# Binding a RelE/ParE family toxin with a nanobody

A surface that mixes oily and charged groups poses a chemical problem: a binder must cover the nonpolar parts without stripping water from charges it cannot pair. The target here, a type II toxin-antitoxin RelE/ParE family toxin from Gemmata, presented such a surface. A loop carrying F49, P50, P51 and the acidic E53 lay near strands bearing E63, Y64, F65 and R72, with S37, Q48 and E67 on nearby helices. All structures and binding effects described here were computed, and none was measured.

Target sequence: MSAVVSPAAQADTMAIALWYDQQPGRYGTAFNEAVRSAIRAISDAPRQFPPAEDAPTGREFREYFIERFQRRVIYQVRGEDVLVVAVIHSSRRPGAWHRNLPADPPSETT

Starting nanobody: DVQLQESGGGLVQAGGSLRLSCAASGSISSFAYLGWWRQAPGKEREFVARIRKSGSPFLADSVKGRFTISIDSAENTLALQMNRLKPEDTAVYYCFAQRRRPYWGQGTQVTVSS

A model of the two together, with the target as the first chain:
Amino acid sequence: MSAVVSPAAQADTMAIALWYDQQPGRYGTAFNEAVRSAIRAISDAPRQFPPAEDAPTGREFREYFIERFQRRVIYQVRGEDVLVVAVIHSSRRPGAWHRNLPADPPSETT
Amino acid sequence: DVQLQESGGGLVQAGGSLRLSCAASGSISSFAYLGWWRQAPGKEREFVARIRKSGSPFLADSVKGRFTISIDSAENTLALQMNRLKPEDTAVYYCFAQRRRPYWGQGTQVTVSS
Repeated sequence: MSAVVSPAAQADTMAIALWYDQQPGRYGTAFNEAVRSAIRAISDAPRQFPPAEDAPTGREFREYFIERFQRRVIYQVRGEDVLVVAVIHSSRRPGAWHRNLPADPPSETT
Repeated sequence: DVQLQESGGGLVQAGGSLRLSCAASGSISSFAYLGWWRQAPGKEREFVARIRKSGSPFLADSVKGRFTISIDSAENTLALQMNRLKPEDTAVYYCFAQRRRPYWGQGTQVTVSS
């Protein structure tokens, strides 16, 4: 499986890492590595993670949870491809990631 | 490196209950997600339930209201309480745990007779 990260998910990751670098501990680099590790795990076994509990009706999304940073990495499996669509804090309200989803993101987006 | 072992499967009449347990070789609290999947003969493995250490449980619609997922930290086990069992619940049930990568148990057979 190959994994693609949508522009929205790239922006999520960049914004979170910058925020962590402004905090005590400066965990931005560790956060970026955790996201890269999550994407590797998703690519290795994309159908072995649970459904996203707040997925829109009729659409299948799955999620990987980064416990250290309390982030949900939300992705979609499309045949042979994986599209990461959001990186969002677990405390955000259900469905916070829906409003910027493309209906059918192109397979070449990233 | 991580070993998961299911127990509690068996044969039960429709309307009955079973409790599945999953023991882990390390601290169960170290996993990001813990859960249960099942596979009926001739079908793909399907999601049943998962629980985050810090969040509420999430269950598939087909079992919601009948099954309960829980963590017993004192026993270091994940449990699935299955009530009002139906013949369509017949499957091999697999324990699932996520750290950086997914881990699976070997499965335990649950058979629900009419």

Residues are numbered sequentially along each chain, without an antibody numbering scheme. At the start, the nanobody's framework and CDR3 lay against target Q48 through P51, CDR1 touched target F65, and basic residues of CDR2 paired with target E53, E63 and E67. Each trial made one or two swaps in the nanobody and was compared with the reference, the best design up to that point.

## The charged face of CDR2 and the flanks of CDR3

In trial 1, K53T+R99K left the predicted hold on the target much looser than that of the starting reference. Binder K53 in CDR2 had formed a salt bridge with target E67, while R99 in CDR3 had hydrogen-bonded through its backbone to target Y64. The variant could not be placed reliably, so its contacts were unknown. Threonine is short and neutral and cannot form a salt bridge, whereas lysine keeps arginine's charge and backbone. That made K53T the likelier cause, though the pair could not prove it.

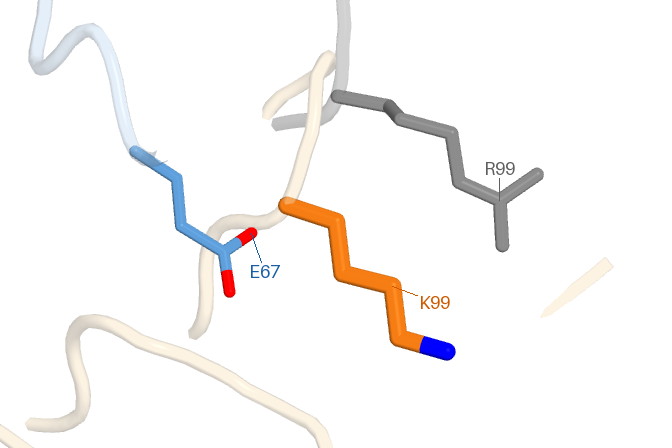
The R99K swap is shown with target E67; in the close-ups, old side chains are gray, new ones orange and target residues blue. Throughout, dashed lines are the polar contacts of just the one model drawn; only those that persist from model to model count as bonds in the text.

In trial 2, the variant R52L+P102G was predicted to be strongly affinity-lowering. Binder R52 had paired with target E63 and lain against F65, despite the nearby positive charge of target R72. Binder P102 in CDR3 had rested on target Q48 and F49. Again no dependable pose emerged. Leucine could offer a nonpolar surface to the phenylalanine but nothing to the glutamate, and glycine removed proline's ring. Either might have mattered, and both were discarded.

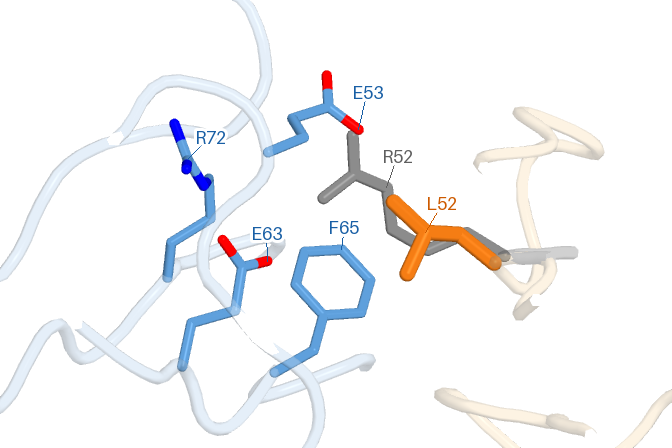
R52L is shown near target E53, E63, F65 and R72, with the variant laid onto the earlier design's pose.

In trial 3, P102G alone raised predicted binding by a large margin and became the reference. Where proline had pressed against target Q48 and F49, glycine made a backbone hydrogen bond to Q48. Glycine has the backbone NH that proline lacks and permits more conformations, which may have let CDR3 settle more comfortably.

The rest of the interface shifted too. Binder W37 moved from target F49 to P50, and binder F47 and R52 both reached target E53, while binder Y33 lost its packing on target P50 and its hydrogen bond to E63. Since glycine was favorable alone, the loss in trial 2 pointed to R52L.

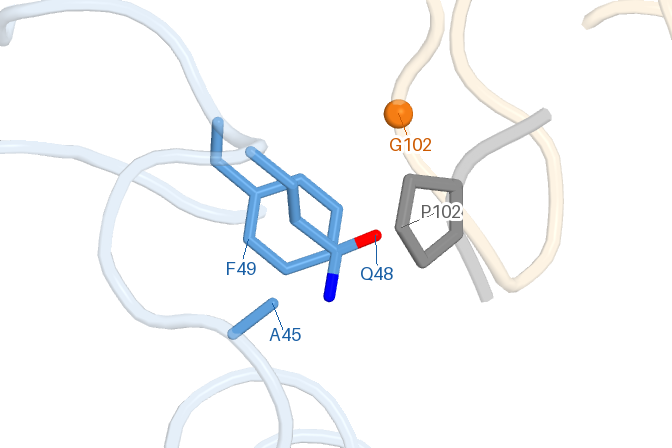
P102G is shown beside target A45, Q48 and F49.

## Around the target's F49 loop and S37 helix

In trial 4, F96Y+G102S made the modelled grip much weaker. Binder F96, at the base of CDR3, had covered target F49 and P50, and G102 had supplied the backbone bond to target Q48. The variant had no trustworthy pose. Each swap added a hydroxyl group needing both room and a partner, but which one caused the trouble remained unclear.

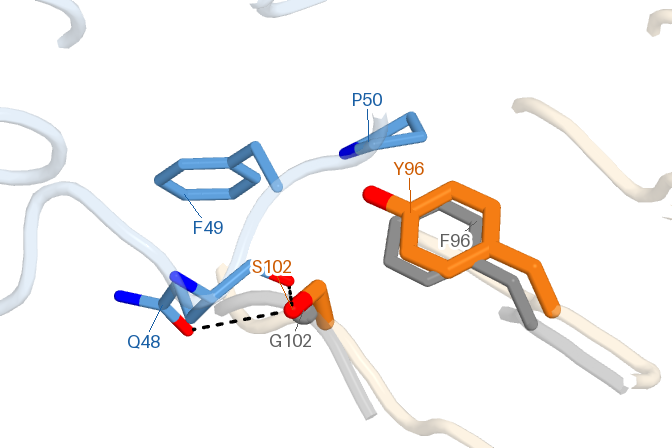
F96Y and G102S are shown with target Q48, F49 and P50.

In trial 5, F58R+R100H was computed to be affinity-enhancing, and both swaps were carried into the new reference. Binder F58 in CDR2 had only grazed target E53. Arginine formed a salt bridge with that glutamate and packed against both it and target P94, a natural use of a long side chain with a charged tip.

In CDR3, R100 had by then been in only loose contact with the target. The more compact histidine hydrogen-bonded to target S37 and packed on S37 and A41. Elsewhere, binder Y33 regained target P50, binder R52 paired with target E63, and binder S54 bonded to target Q70. Both swaps made plausible contacts, so the credit belonged to the pair.

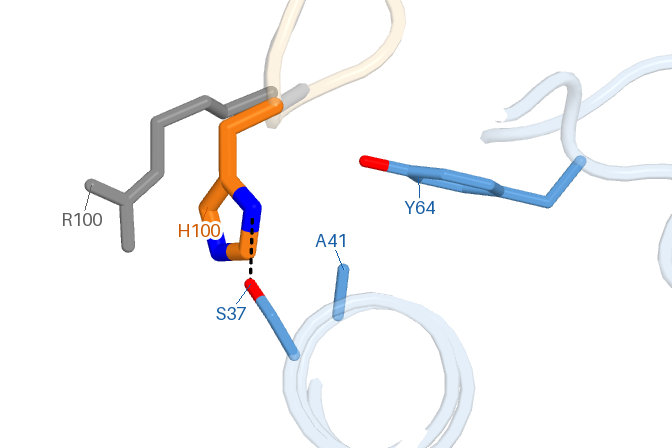
R100H is shown with target S37, A41 and Y64.

In trial 6, F96L+G102P sharply lowered predicted binding. Leucine replaced the flat ring that had covered target F49 and P50, and proline removed the backbone NH at the position bonded to target Q48. No reliable complex was obtained. Restoring proline undid the gain of trial 3 and probably contributed, but this trial left leucine's share open.

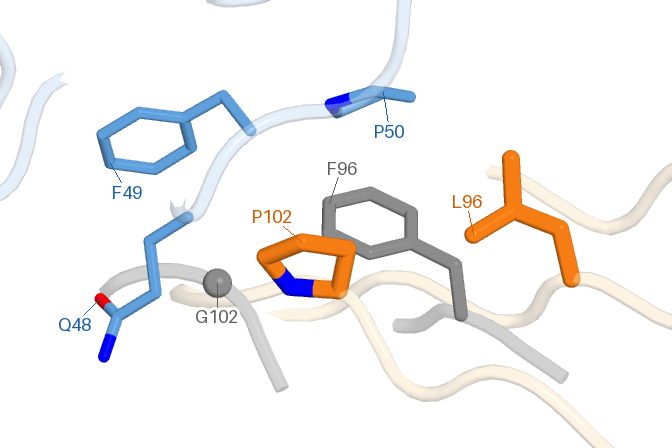
G102P and F96L are shown with target Q48, F49 and P50.

In trial 7, F96I+G102S left the expected hold far looser than the reference's. Isoleucine kept contact with target P50 but not F49. Serine retained the backbone bond to target Q48, added a bond to that residue's backbone, and packed on Q48 and F49. Meanwhile binder Y33 left target F65, binder W37 lost a hydrogen bond to the backbone of target P51, and binder S54 lost target Q70. Richer contacts at one position evidently did not guarantee a better interface.

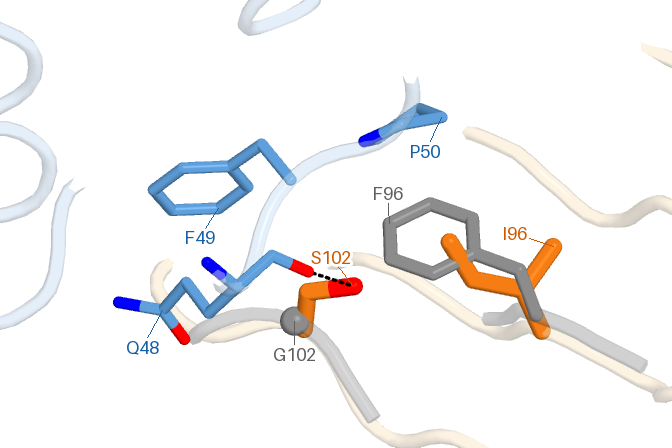
G102S and F96I are shown with target Q48, F49 and P50.

In trial 8, F96L by itself was predicted to be strongly affinity-lowering. Like isoleucine, leucine touched target P50 without reaching F49. Binder Y33 again left target F65, and W37 again lost its bond to target P51, although binder W37 and W104 gained packing on target E53 and P51, respectively. The repeated pattern suggested that a branched aliphatic residue at 96 disturbed the seating of neighboring binder residues in this design. It could also have accounted for the losses in trials 6 and 7.

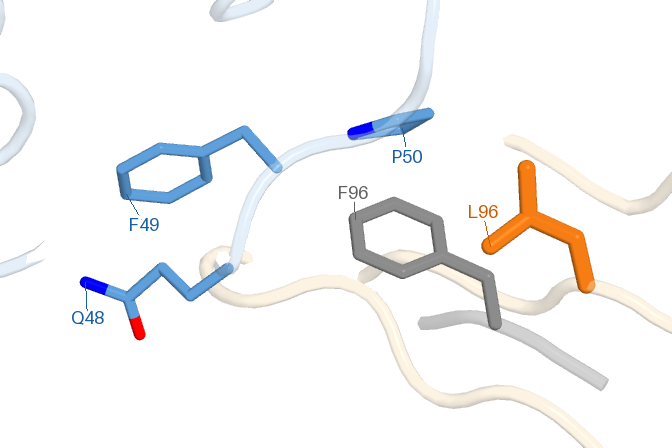
F96L is shown with target Q48, F49 and P50.

In trial 9, H100M kept predicted binding about steady, so histidine stayed. Methionine gave up the hydrogen bond to target S37 and merely brushed S37, A41, F49 and Y64. The histidine's bond therefore seemed to be worth little on balance, perhaps because water can satisfy a serine hydroxyl about as well.

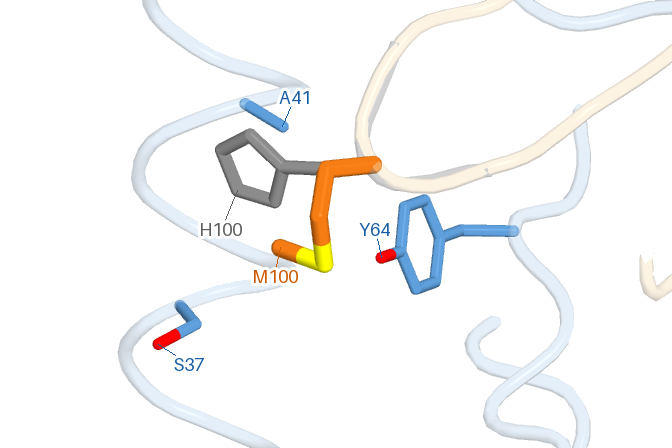
H100M is shown with target S37, A41 and Y64.

In trial 10, Y33M+F96S tightened the modelled hold, and this variant became the reference. Binder Y33 in CDR1 had spanned target P50 and F65, whereas methionine touched only P50. Serine at 96 left target F49 and hardly reached P50. Gains appeared elsewhere: binder S54 bonded to target E67, binder Q98 packed on target F65, and binder W104 bonded to the backbone of target R47. Binder H100 lost its packing on target A41.

An aromatic residue at 96, and its contact with F49, were thus not indispensable. Both replaced rings had lain on target P50, and trimming them together may have allowed a new fit that leucine or isoleucine with Y33 did not. Neither swap was tested alone.

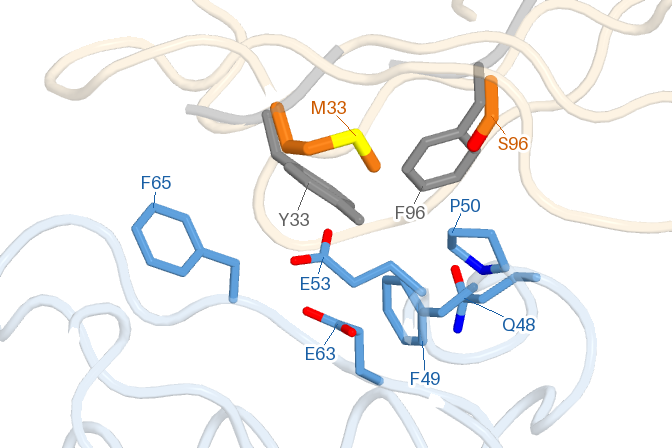
Y33M and F96S are shown with target Q48, F49, P50, E53, E63 and F65.

## CDR2 and the tip of CDR3

In trial 11, S54L+R99K was computed to be roughly affinity-preserving and was not adopted. Binder S54 had hydrogen-bonded to target E67 and Q70, while leucine made no lasting contact. Binder K53 regained its salt bridge with E67, possibly compensating. Lysine at 99 skimmed target Y64 just as arginine had. Its tolerance here supported the suspicion of K53T in trial 1, although the surrounding design had changed.

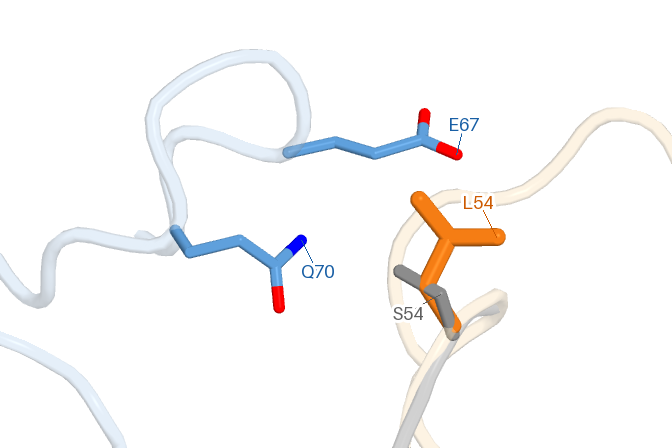
S54L is shown with target E67 and Q70.

In trial 12, R99H held predicted binding level, and the reference stood. Arginine and histidine both made only glancing contact with target Y64. A side chain so little engaged could apparently change shape and charge at little cost.

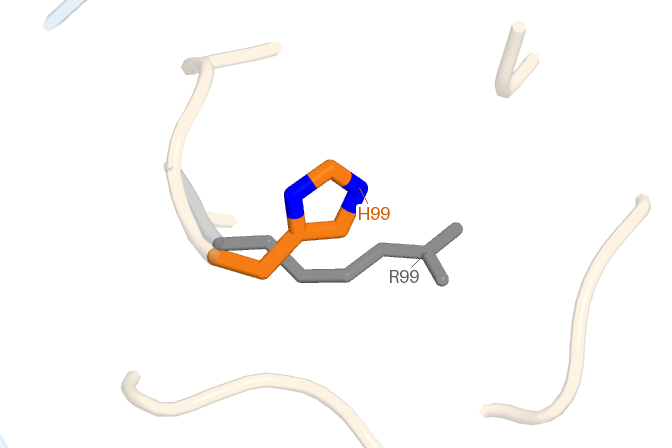
R99H is shown with no target residue close enough to be drawn.

In trial 13, R52W+H100Q loosened the expected hold. Tryptophan packed on target F65, R72 and S90 and removed the like-charge pairing with R72, but it gave up the salt bridge to target E63. Binder R50 took over that bridge and itself came close to R72. Glutamine at 100 lost the bond to target S37 and lightly touched A41, F49 and Y64.

Binder K53 also paired with target E67 in place of S54, and binder R58 lost its packing on target E53. Since methionine had shed the S37 bond harmlessly, R52W was the more probable cause, though it was not isolated.

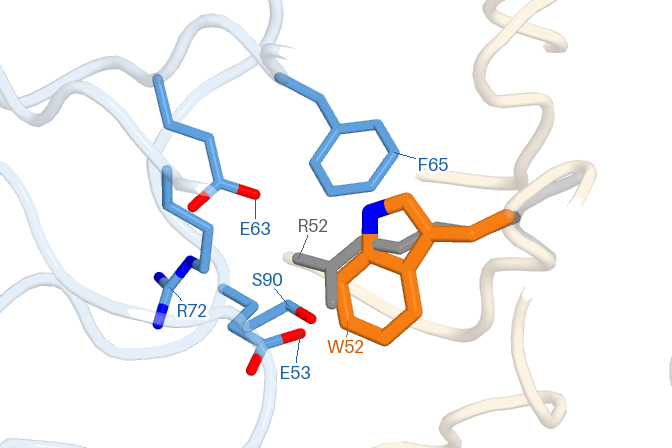
R52W is shown with target E53, E63, F65, R72 and S90.

In trial 14, R52E+S96R was predicted to be severely affinity-lowering. Binder R52 had bridged to target E63 and packed on F65 and R72, while S96 had sat just within reach of target P50. No credible pose was found. Glutamate might have attracted R72, but it would also have faced the acidic E63. Arginine at 96 would have brought bulk and charge toward a nonpolar patch. Either could explain the result.

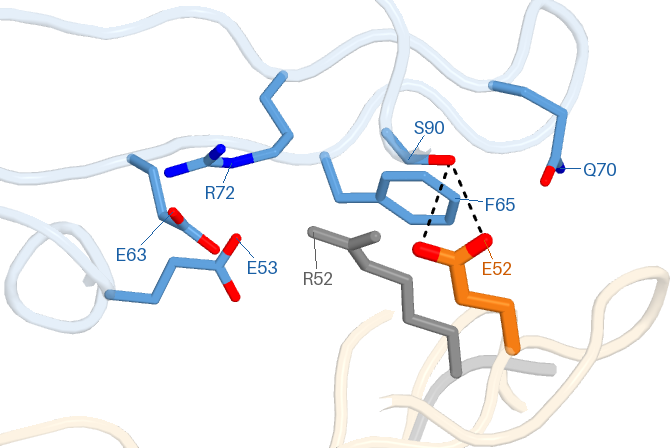
R52E is shown with target E53, E63, F65, Q70, R72 and S90.

In trial 15, S54D+R101N left computed binding about even, and neither swap was kept. Like leucine, aspartate lost the serine's bonds to target E67 and Q70, and binder K53 again paired with E67. Binder R52 no longer packed on target R72. At 101, asparagine touched target Q48 and F49 as faintly as arginine had. Binder K53 and S54 seemed to be alternative partners for the same glutamate.

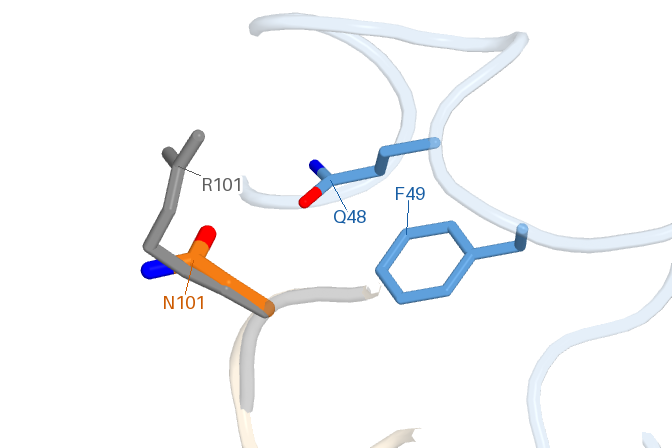
R101N is shown with target Q48 and F49.

In trial 16, R58Y+H100P weakened the predicted grip and was set aside. Tyrosine packed on target P51 and E53, but lost arginine's salt bridge to E53 and its contact with target P94. Proline traded the contacts with target S37 for a backbone bond to Y64, and binder K53 once more replaced S54 at target E67. The outcome was consistent with a preference for positive charge at 58, although proline's constraint on CDR3 could also have been responsible.

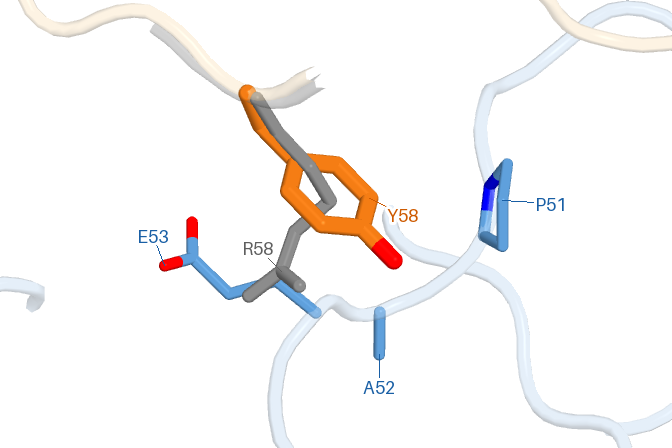
R58Y is shown with target P51, A52 and E53, with the old binder laid onto the new pose.

## What this surface asked of a binder

The best design was the reference from trial 10, carrying Y33M+F58R+F96S+R100H+P102G. Its interface was modelled with confidence, and it was predicted to bind far better than the starting nanobody.

Final nanobody: DVQLQESGGGLVQAGGSLRLSCAASGSISSFAMLGWWRQAPGKEREFVARIRKSGSPRLADSVKGRFTISIDSAENTLALQMNRLKPEDTAVYYCSAQRHRGYWGQGTQVTVSS

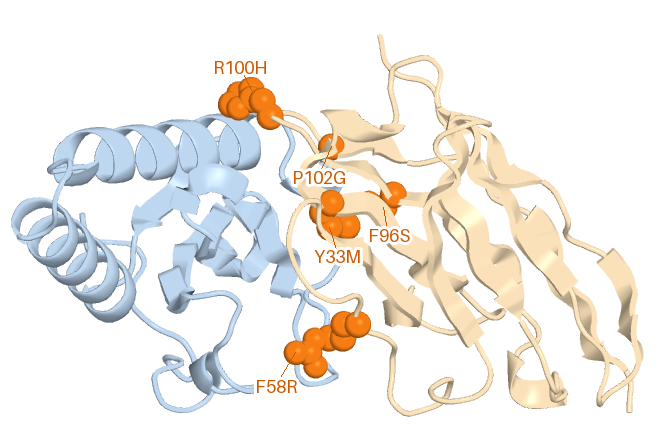
The whole final complex is shown with the target in pale blue, the binder in pale orange and the side chains that differ from the start as orange spheres.

The predictions favored positive charge toward the target's glutamates: binder R50 and R58 at E53, and binder R52 at E63, even with target R72 nearby. Target E67 accepted a salt bridge from binder K53 or a hydrogen bond from S54. Around target Q48 through P51, they favored glycine at 102, the clearest single gain, and methionine at 33 together with serine at 96. Binder W37 and W104 covered the target's prolines and bonded to its backbone, while binder Q98 lay against target F49, Y64 and F65, though these three were never varied.

Binder positions 54, 99 and 101 tolerated the swaps tried in the later designs, and 100 accepted histidine or methionine. The predictions argued against proline at 102 and against branched aliphatic residues at 96 in a design retaining Y33. Less firmly, because the evidence came from paired swaps, they also argued against removing the positive charge at 52, 53 or 58.